The target is an RNA polymerase sigma-70 region 2 domain-containing protein from Mucilaginibacter, and the sequence used here may be a single domain of it. The binder is a 119-residue nanobody, numbered sequentially along its chain rather than by an antibody scheme.

Target sequence: MKTTPAEQELIKAIARRDVAGAASLYDQYAGKLFKIICCSIADQQLAVAVLEETMLYIWNNCKDYHKQDSRLLLWMAGVARQMARKRVQSQQGSA

Starting nanobody: QVQLVESGGGLVQAGGSLRLSCTASGRTLSTLDFAWFRQAPGKEREFLATVRWSNGRAYYMDSVKGRFTISRDKGKNTVYLQMDSLKPEDTAVYYCTADRFTGTIRFYWGQGTQVTVSS

Modelled complex:
Amino acid sequence: MKTTPAEQELIKAIARRDVAGAASLYDQYAGKLFKIICCSIADQQLAVAVLEETMLYIWNNCKDYHKQDSRLLLWMAGVARQMARKRVQSQQGSA
Amino acid sequence: QVQLVESGGGLVQAGGSLRLSCTASGRTLSTLDFAWFRQAPGKEREFLATVRWSNGRAYYMDSVKGRFTISRDKGKNTVYLQMDSLKPEDTAVYYCTADRFTGTIRFYWGQGTQVTVSS
Repeated sequence: MKTTPAEQELIKAIARRDVAGAASLYDQYAGKLFKIICCSIADQQLAVAVLEETMLYIWNNCKDYHKQDSRLLLWMAGVARQMARKRVQSQQGSA
Repeated sequence: QVQLVESGGGLVQAGGSLRLSCTASGRTLSTLDFAWFRQAPGKEREFLATVRWSNGRAYYMDSVKGRFTISRDKGKNTVYLQMDSLKPEDTAVYYCTADRFTGTIRFYWGQGTQVTVSS
């Protein structure tokens, strides 16, 4: 079991749709996820937009996290990378 | 406003060590997290490690954990990246960054310093 008690409490708060859960998710993870997004996206305004999409996705889809596969941060980092790469591909495709 | 200046890059043989420095100037450093990124030609930028200025708490990506150490010296307004057991794959331009995630998001980049690891 790789998931910590603190991660479990956060997952429960998100499942309950607790406003404090949303704030805790942002306070603990937004900065790290932003740095991961900046690996693919240099434009700060675009990177912030992708971060907002990433946080919303995590908020709405945390039940899809499988704790036996990875730590919560690693799953969220995967979401962030996917969102960032998808946005970059969309920008290139529209040109 | 924060300005970041990196130094300490250069040429080193595989297995060697380098310490990069990032000197920060500006107001309110105590509210910032600092980080190191790198980018090799033709590759995506890579986030390596971050440190909170106020308390020195650090976080490392798995790719560098155990080989690289991020730290800060509040007396010199400087963040360091100690790089040990260097490999040719570590060849890249290394960037210091700073961010503030309270209120308006702010993100600052240095100019970068070249690190070249020869085999």

The site is helical. It centers on the target stretch from Tyr26 to Ser40, which mixes aromatic, basic and small side chains, and extends to Gln44, Val48, Leu51, Leu73, Leu74, Arg81 and Arg85. The nanobody meets it with its CDR loops and framework. All structures and binding outcomes here are computed, not measured. Each variant is built on, and compared with, the best design so far, called the parent sequence.

The first mutation is T50D in CDR2, where the binder's Thr50 rests against target Lys35. In this binder, T50D is predicted to boost binding greatly. Asp50 keeps that contact and forms salt bridges with target Lys32 and Lys35, while the binder's Phe107 also comes to touch Lys35. A carboxylate probably suits this spot because it offsets the charge of neighboring lysines, which a neutral hydroxyl cannot do. T50D is carried forward.

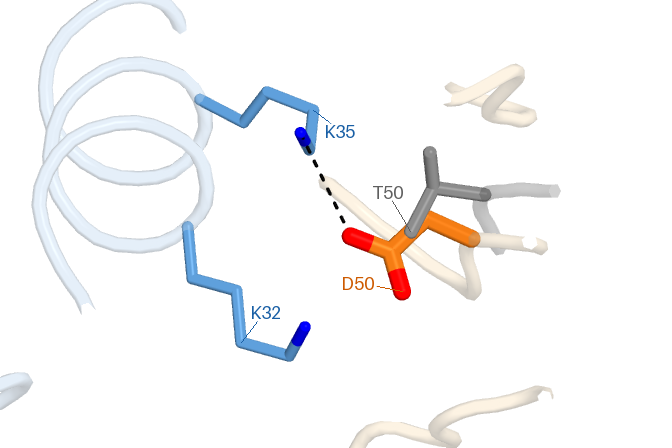
T50D beside target Lys32 and Lys35, with the old side chain in gray, the new one in orange and target residues in blue. Only one of the repeated predictions is pictured each time, with dashes for its possible hydrogen bonds; the discussion ignores those that don't recur across predictions.

The next variant is L29F/F101V. The binder's Leu29, in CDR1, has no stable contact, while its Phe101, in CDR3, lies against target Tyr26, Ala30, Gly31, Phe34 and Leu51. Relative to the parent sequence, L29F/F101V strengthens the predicted association. Phe29 stays off the interface, and Val101 keeps only Ala30, Gly31 and Phe34. The binder's Asp33 gains a salt bridge to target Lys35 and its Ile105 reaches target Phe34, though its Arg45 loses a hydrogen bond to the target's Cys38 backbone. The smaller valine may let the loops settle closer, but neither mutation can be credited alone. Both join T50D in the parent sequence.

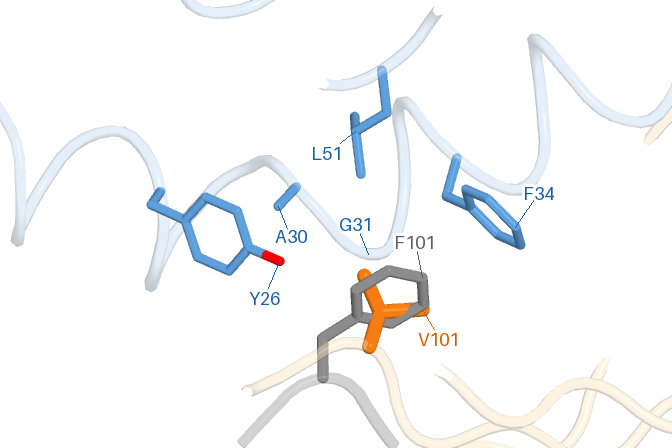
F101V with target Tyr26, Ala30, Gly31, Phe34 and Leu51.

Y59F/I105L alters CDR2 Tyr59, which contacts target Lys32 and Leu73, and CDR3 Ile105, which contacts target Phe34 and Val48. Grafting the pair onto the parent sequence loosens its modelled grip. Both new residues keep the same partners, and the binder's Phe37 adds a contact with target Cys38, so the contacts do not explain the decline. The missing hydroxyl or the shifted side-chain branch could be responsible.

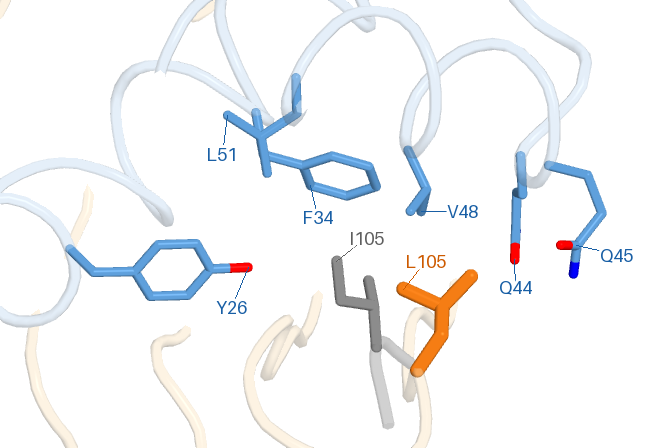
I105L among target Tyr26, Phe34, Gln44, Gln45, Val48 and Leu51.

D33S replaces the CDR1 aspartate that forms a salt bridge with target Lys35. The mutation sharply reduces predicted binding. Ser33 still hydrogen-bonds to the lysine, but the binder's Phe107 comes away from target Cys38. A neutral hydrogen bond appears to be a poor substitute for a charge pair here, even with other aspartates nearby.

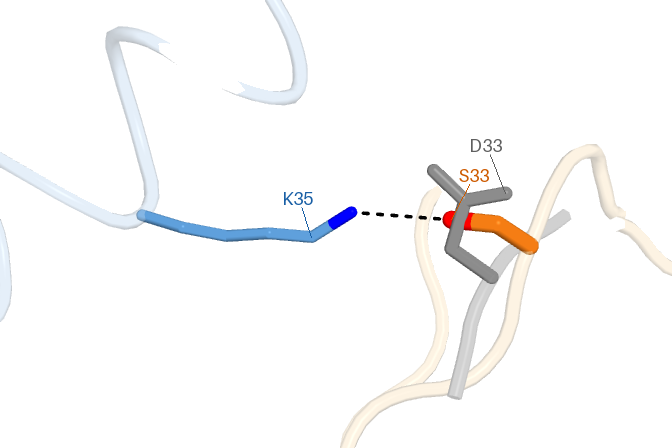
D33S next to target Lys35.

I105D/F107Y changes two CDR3 residues: Ile105, which sits on target Phe34 and Val48, and Phe107, which covers target Phe34, Lys35 and Cys38. Compared with the parent sequence, the computed association is much weaker. Asp105 only grazes target Gln44, Tyr107 retains just Phe34, and the binder's Val101 loses its hold on target Ala30, Gly31 and Phe34. The cost of putting a charge on a nonpolar patch may drive the loop away, although the tyrosine's share cannot be separated out.

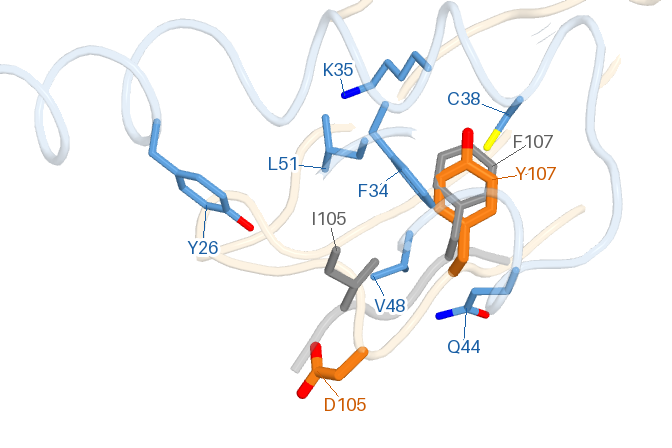
I105D and F107Y near target Phe34, Lys35, Cys38, Gln44 and Val48.

D99T acts at the base of CDR3, where Asp99 pairs with the charge of target Lys35. Introducing it is expected to loosen the nanobody's grip considerably. Thr99 leans on target Phe34 instead, and the binder's Val101 slips off target Ala30 and Phe34. The binder's Arg45 regains its hydrogen bond to the target backbone and its Phe107 reaches target Gln44, but these gains seem unable to replace a salt bridge that may also position the loop.

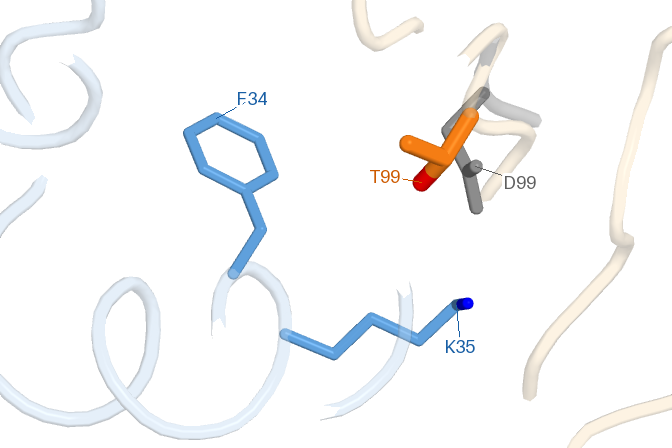
D99T with target Phe34 and Lys35.

Y59H swaps the tyrosine lying against target Lys32 and Leu73 for a smaller, more polar ring. In this binder, Y59H reduces predicted binding. His59 keeps Lys32 but no longer touches Leu73, while the binder's Thr102 picks up a backbone hydrogen bond with target Tyr26. Lost nonpolar contact with the leucine plausibly contributes.

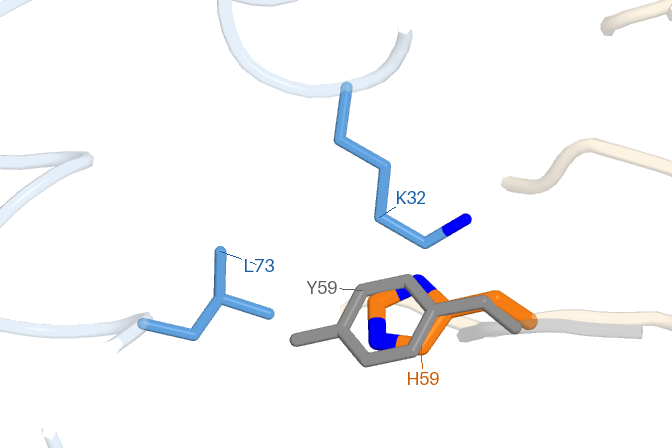
Y59H beside target Lys32 and Leu73.

V101R puts a long, basic side chain where the binder's valine meets target Ala30, Gly31 and Phe34. Relative to the parent sequence, it greatly weakens the modelled association. Arg101 finds no lasting partner. The binder also loses the salt bridge from Asp33 to target Lys35, along with the contacts of Ile105 with target Val48 and Phe107 with target Cys38. Arginine is probably too long and too polar for this spot, and it brings positive charge toward the target's lysines.

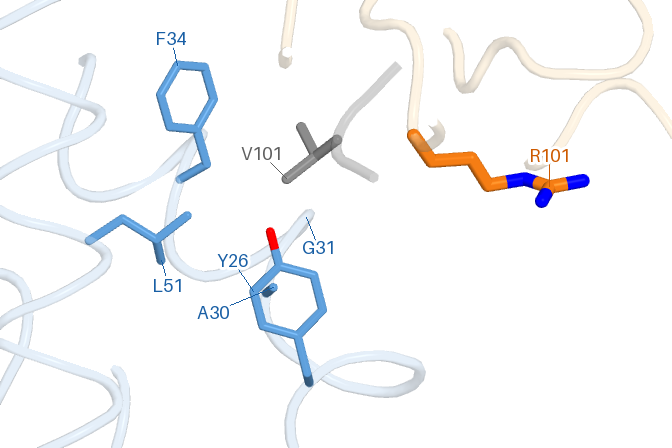
V101R with target Tyr26, Ala30, Gly31, Phe34 and Leu51.

F107N exchanges the ring covering target Phe34, Lys35 and Cys38 for a small amide. Grafting it onto the parent sequence leaves the predicted grip essentially unchanged. Asn107 still touches Phe34 and makes a backbone hydrogen bond with target Gln44. Meanwhile the binder's Phe37 takes up Cys38, and its Asp99 presses against Phe34 and Lys35. Neighbors seem to make up for the missing ring, suggesting that this position need not be aromatic. With no clear gain, the parent sequence keeps Phe107.

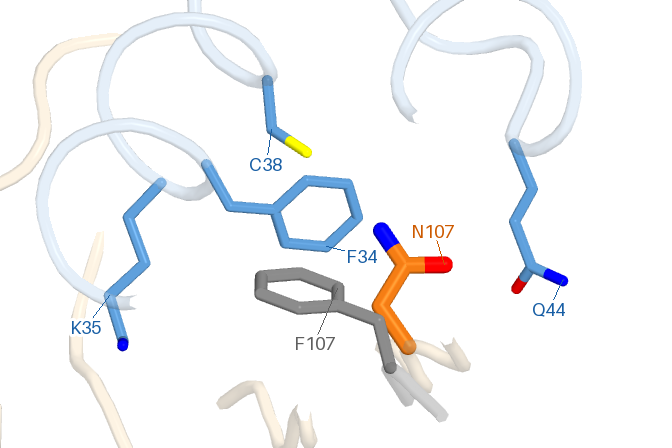
F107N among target Phe34, Lys35, Cys38 and Gln44.

D50T/V101F restores two starting residues, replacing the aspartate that bridges target Lys32 and Lys35 and the valine on target Ala30, Gly31 and Phe34. Predicted binding falls steeply. Thr50 touches Lys35 without any salt bridge, and Phe101 contacts Gly31 and makes a backbone hydrogen bond with target Tyr26. The binder's Glu44 also stops packing against target Ser40. Given the effect of T50D alone, the lost charge probably explains much of the drop, and Phe29, still present, does not make up for it.

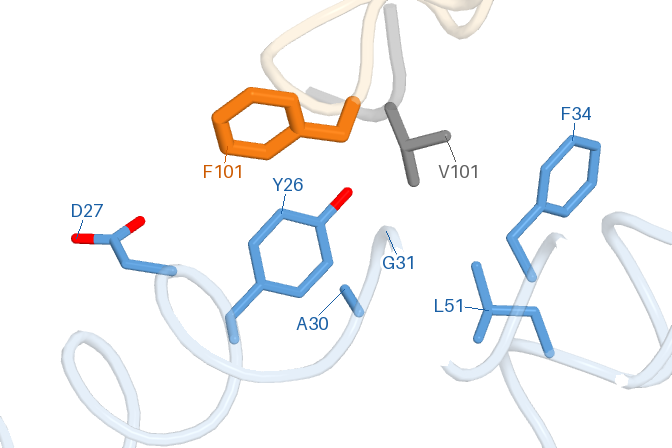
V101F near target Tyr26, Asp27, Ala30, Gly31, Phe34 and Leu51.

A35W enlarges the binder's Ala35, a CDR1 residue whose methyl group touches target Lys35. The computed association is far weaker than that of the parent sequence. The variant has no reliable binding pose, so its contacts cannot be read. A likely cause is crowding, since an indole would intrude on the space where the lysine meets the binder's aspartates.

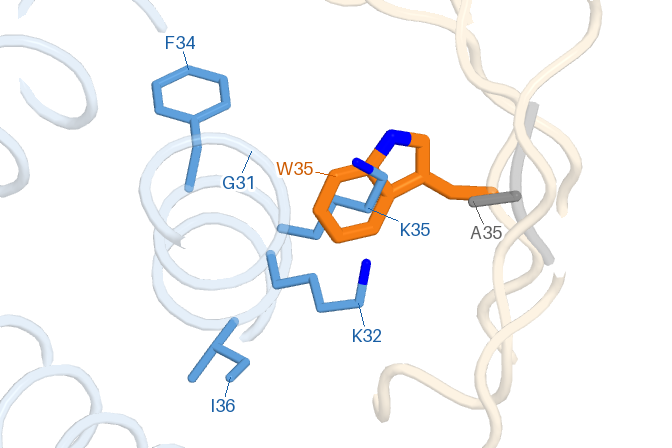
A35W laid onto the parent sequence's pose, with target Gly31, Lys32, Phe34, Lys35 and Ile36.

F107P places proline where the binder's phenylalanine contacts target Phe34, Lys35 and Cys38. This mutation greatly loosens the predicted grip. Pro107 touches target Phe34 and Gln44, but the binder's Asp33 and Asp99 both lose their salt bridges to Lys35, and its Val101 leaves target Ala30. Because asparagine is tolerated here, losing the aromatic ring is unlikely to be the whole cause. Proline's constrained backbone and missing amide hydrogen more plausibly distort CDR3.

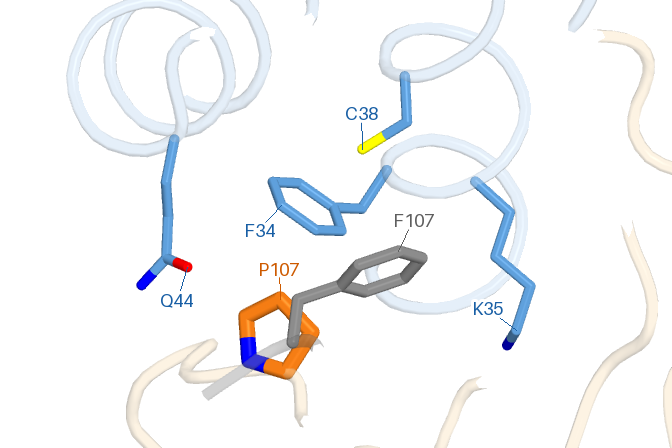
F107P with target Phe34, Lys35, Cys38 and Gln44.

D99L substitutes a nonpolar side chain of similar size for the CDR3 aspartate paired with target Lys35. In this binder, D99L is predicted to reduce binding severely. No dependable pose emerges. Together with D99T, this suggests that the position needs its negative charge, which neither a hydroxyl nor a hydrocarbon supplies.

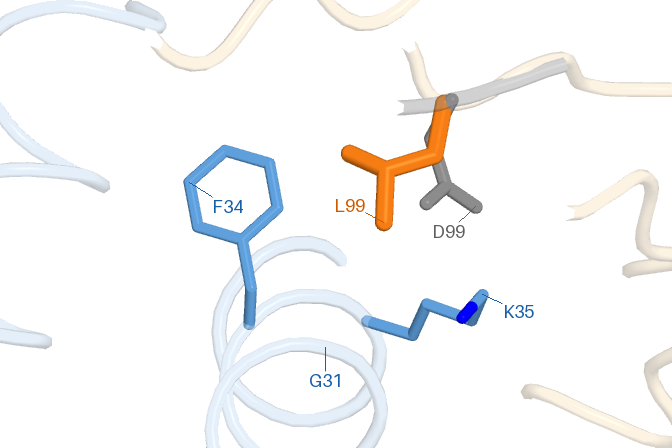
D99L near target Gly31, Phe34 and Lys35.

D50S/I105L changes both the aspartate bridging target Lys32 and Lys35 and the isoleucine on target Phe34 and Val48. Relative to the parent sequence, the pair weakens the modelled association by a wide margin. The variant cannot be placed on the target with confidence. Leu105 kept its contacts in Y59F/I105L, so the loss of charge at position 50 is the likelier cause, though it is not isolated here.

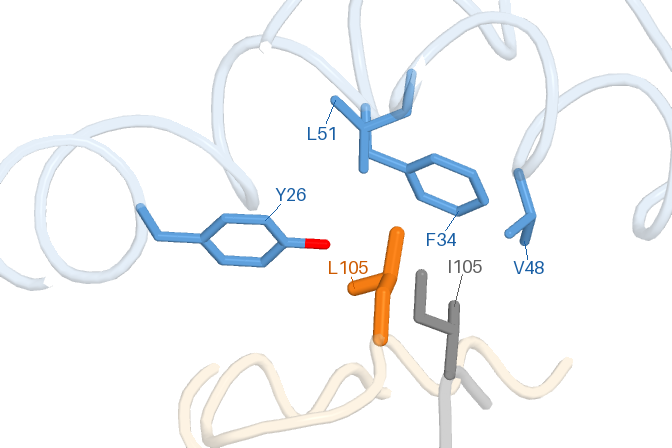
I105L with target Tyr26, Phe34, Val48 and Leu51.

Y59G removes the binder side chain that spans target Lys32 and Leu73. Grafting it onto the parent sequence loosens the expected grip. Gly59 just brushes Lys32 and misses Leu73. The penalty is smaller than for replacing the interface aspartates, so the tyrosine seems to support the interface without anchoring it.

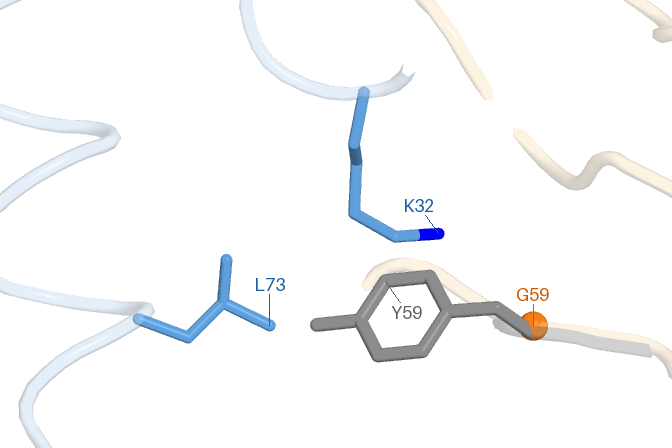
Y59G beside target Lys32 and Leu73.

F107W enlarges the binder's ring over target Phe34, Lys35 and Cys38. The mutation lowers predicted binding. Trp107 keeps Phe34 and Cys38 but trades Lys35 for target Gln44, and the binder's Arg45 reaches target Ala42. The indole may be too bulky to sit as phenylalanine does, though the contacts alone give no clear reason.

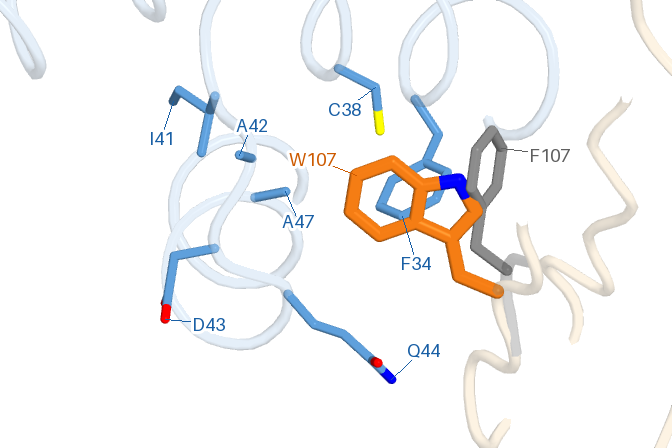
F107W with target Phe34, Cys38, Ile41, Ala42, Asp43, Gln44 and Ala47.

D50W sets a large aromatic in place of the aspartate that pairs with target Lys32 and Lys35. Against the parent sequence, the computed association is much weaker. Trp50 lies against both lysines but cannot form salt bridges, and the binder's Glu44 no longer packs against target Ser40. Small gains elsewhere, including a backbone hydrogen bond between binder Val101 and target Tyr26, do not compensate. As with threonine, touching lysine seems to be worth much less than balancing its charge.

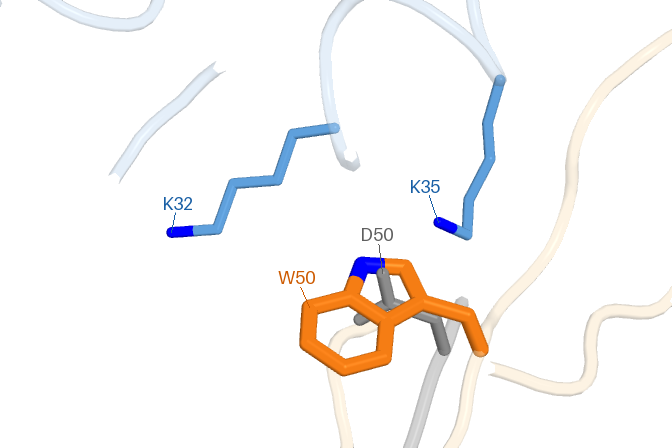
D50W next to target Lys32 and Lys35.

The best design overall carries L29F/T50D/F101V. It is predicted to bind far better than the starting nanobody, and its interface is modelled with confidence.

Final sequence: QVQLVESGGGLVQAGGSLRLSCTASGRTFSTLDFAWFRQAPGKEREFLADVRWSNGRAYYMDSVKGRFTISRDKGKNTVYLQMDSLKPEDTAVYYCTADRVTGTIRFYWGQGTQVTVSS

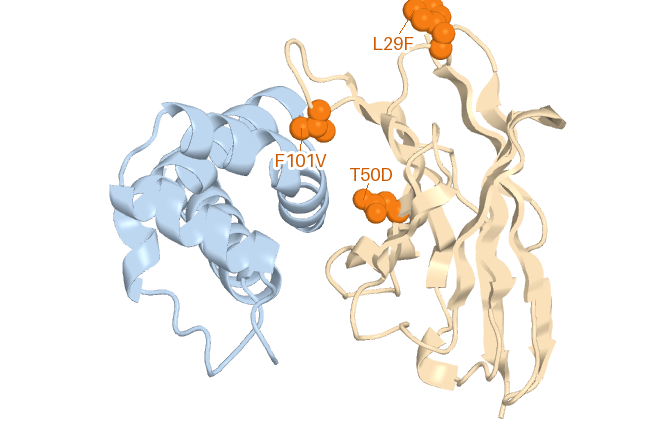
The final complex, with the target in pale blue, the binder in pale orange and side chains that differ from the start as orange spheres.

Above all, the predictions favor negative charge around target Lys35. The binder supplies it through Asp33, Asp50 and Asp99, with Asp50 also engaging target Lys32, and every variant that replaces one of these fares much worse. Binder position 35 is best left small, apparently to give the lysine room, with framework Phe37 and Phe47 alongside.

The neighboring target surface of Ala30, Gly31, Phe34 and Val48 favors compact nonpolar side chains, such as the binder's Val101 and Ile105. Position 107 accepts phenylalanine or asparagine, and tyrosine is the best residue tried at position 59, against target Lys32 and Leu73. Framework Glu44 and Arg45, never mutated, add contacts with target Cys39, and Glu44 also bonds to target Ser40 and Arg85. The predictions argue against neutralizing the aspartates, adding bulk at binder positions 35 or 107, putting proline at 107, and placing charged residues at 101 or, less certainly, 105.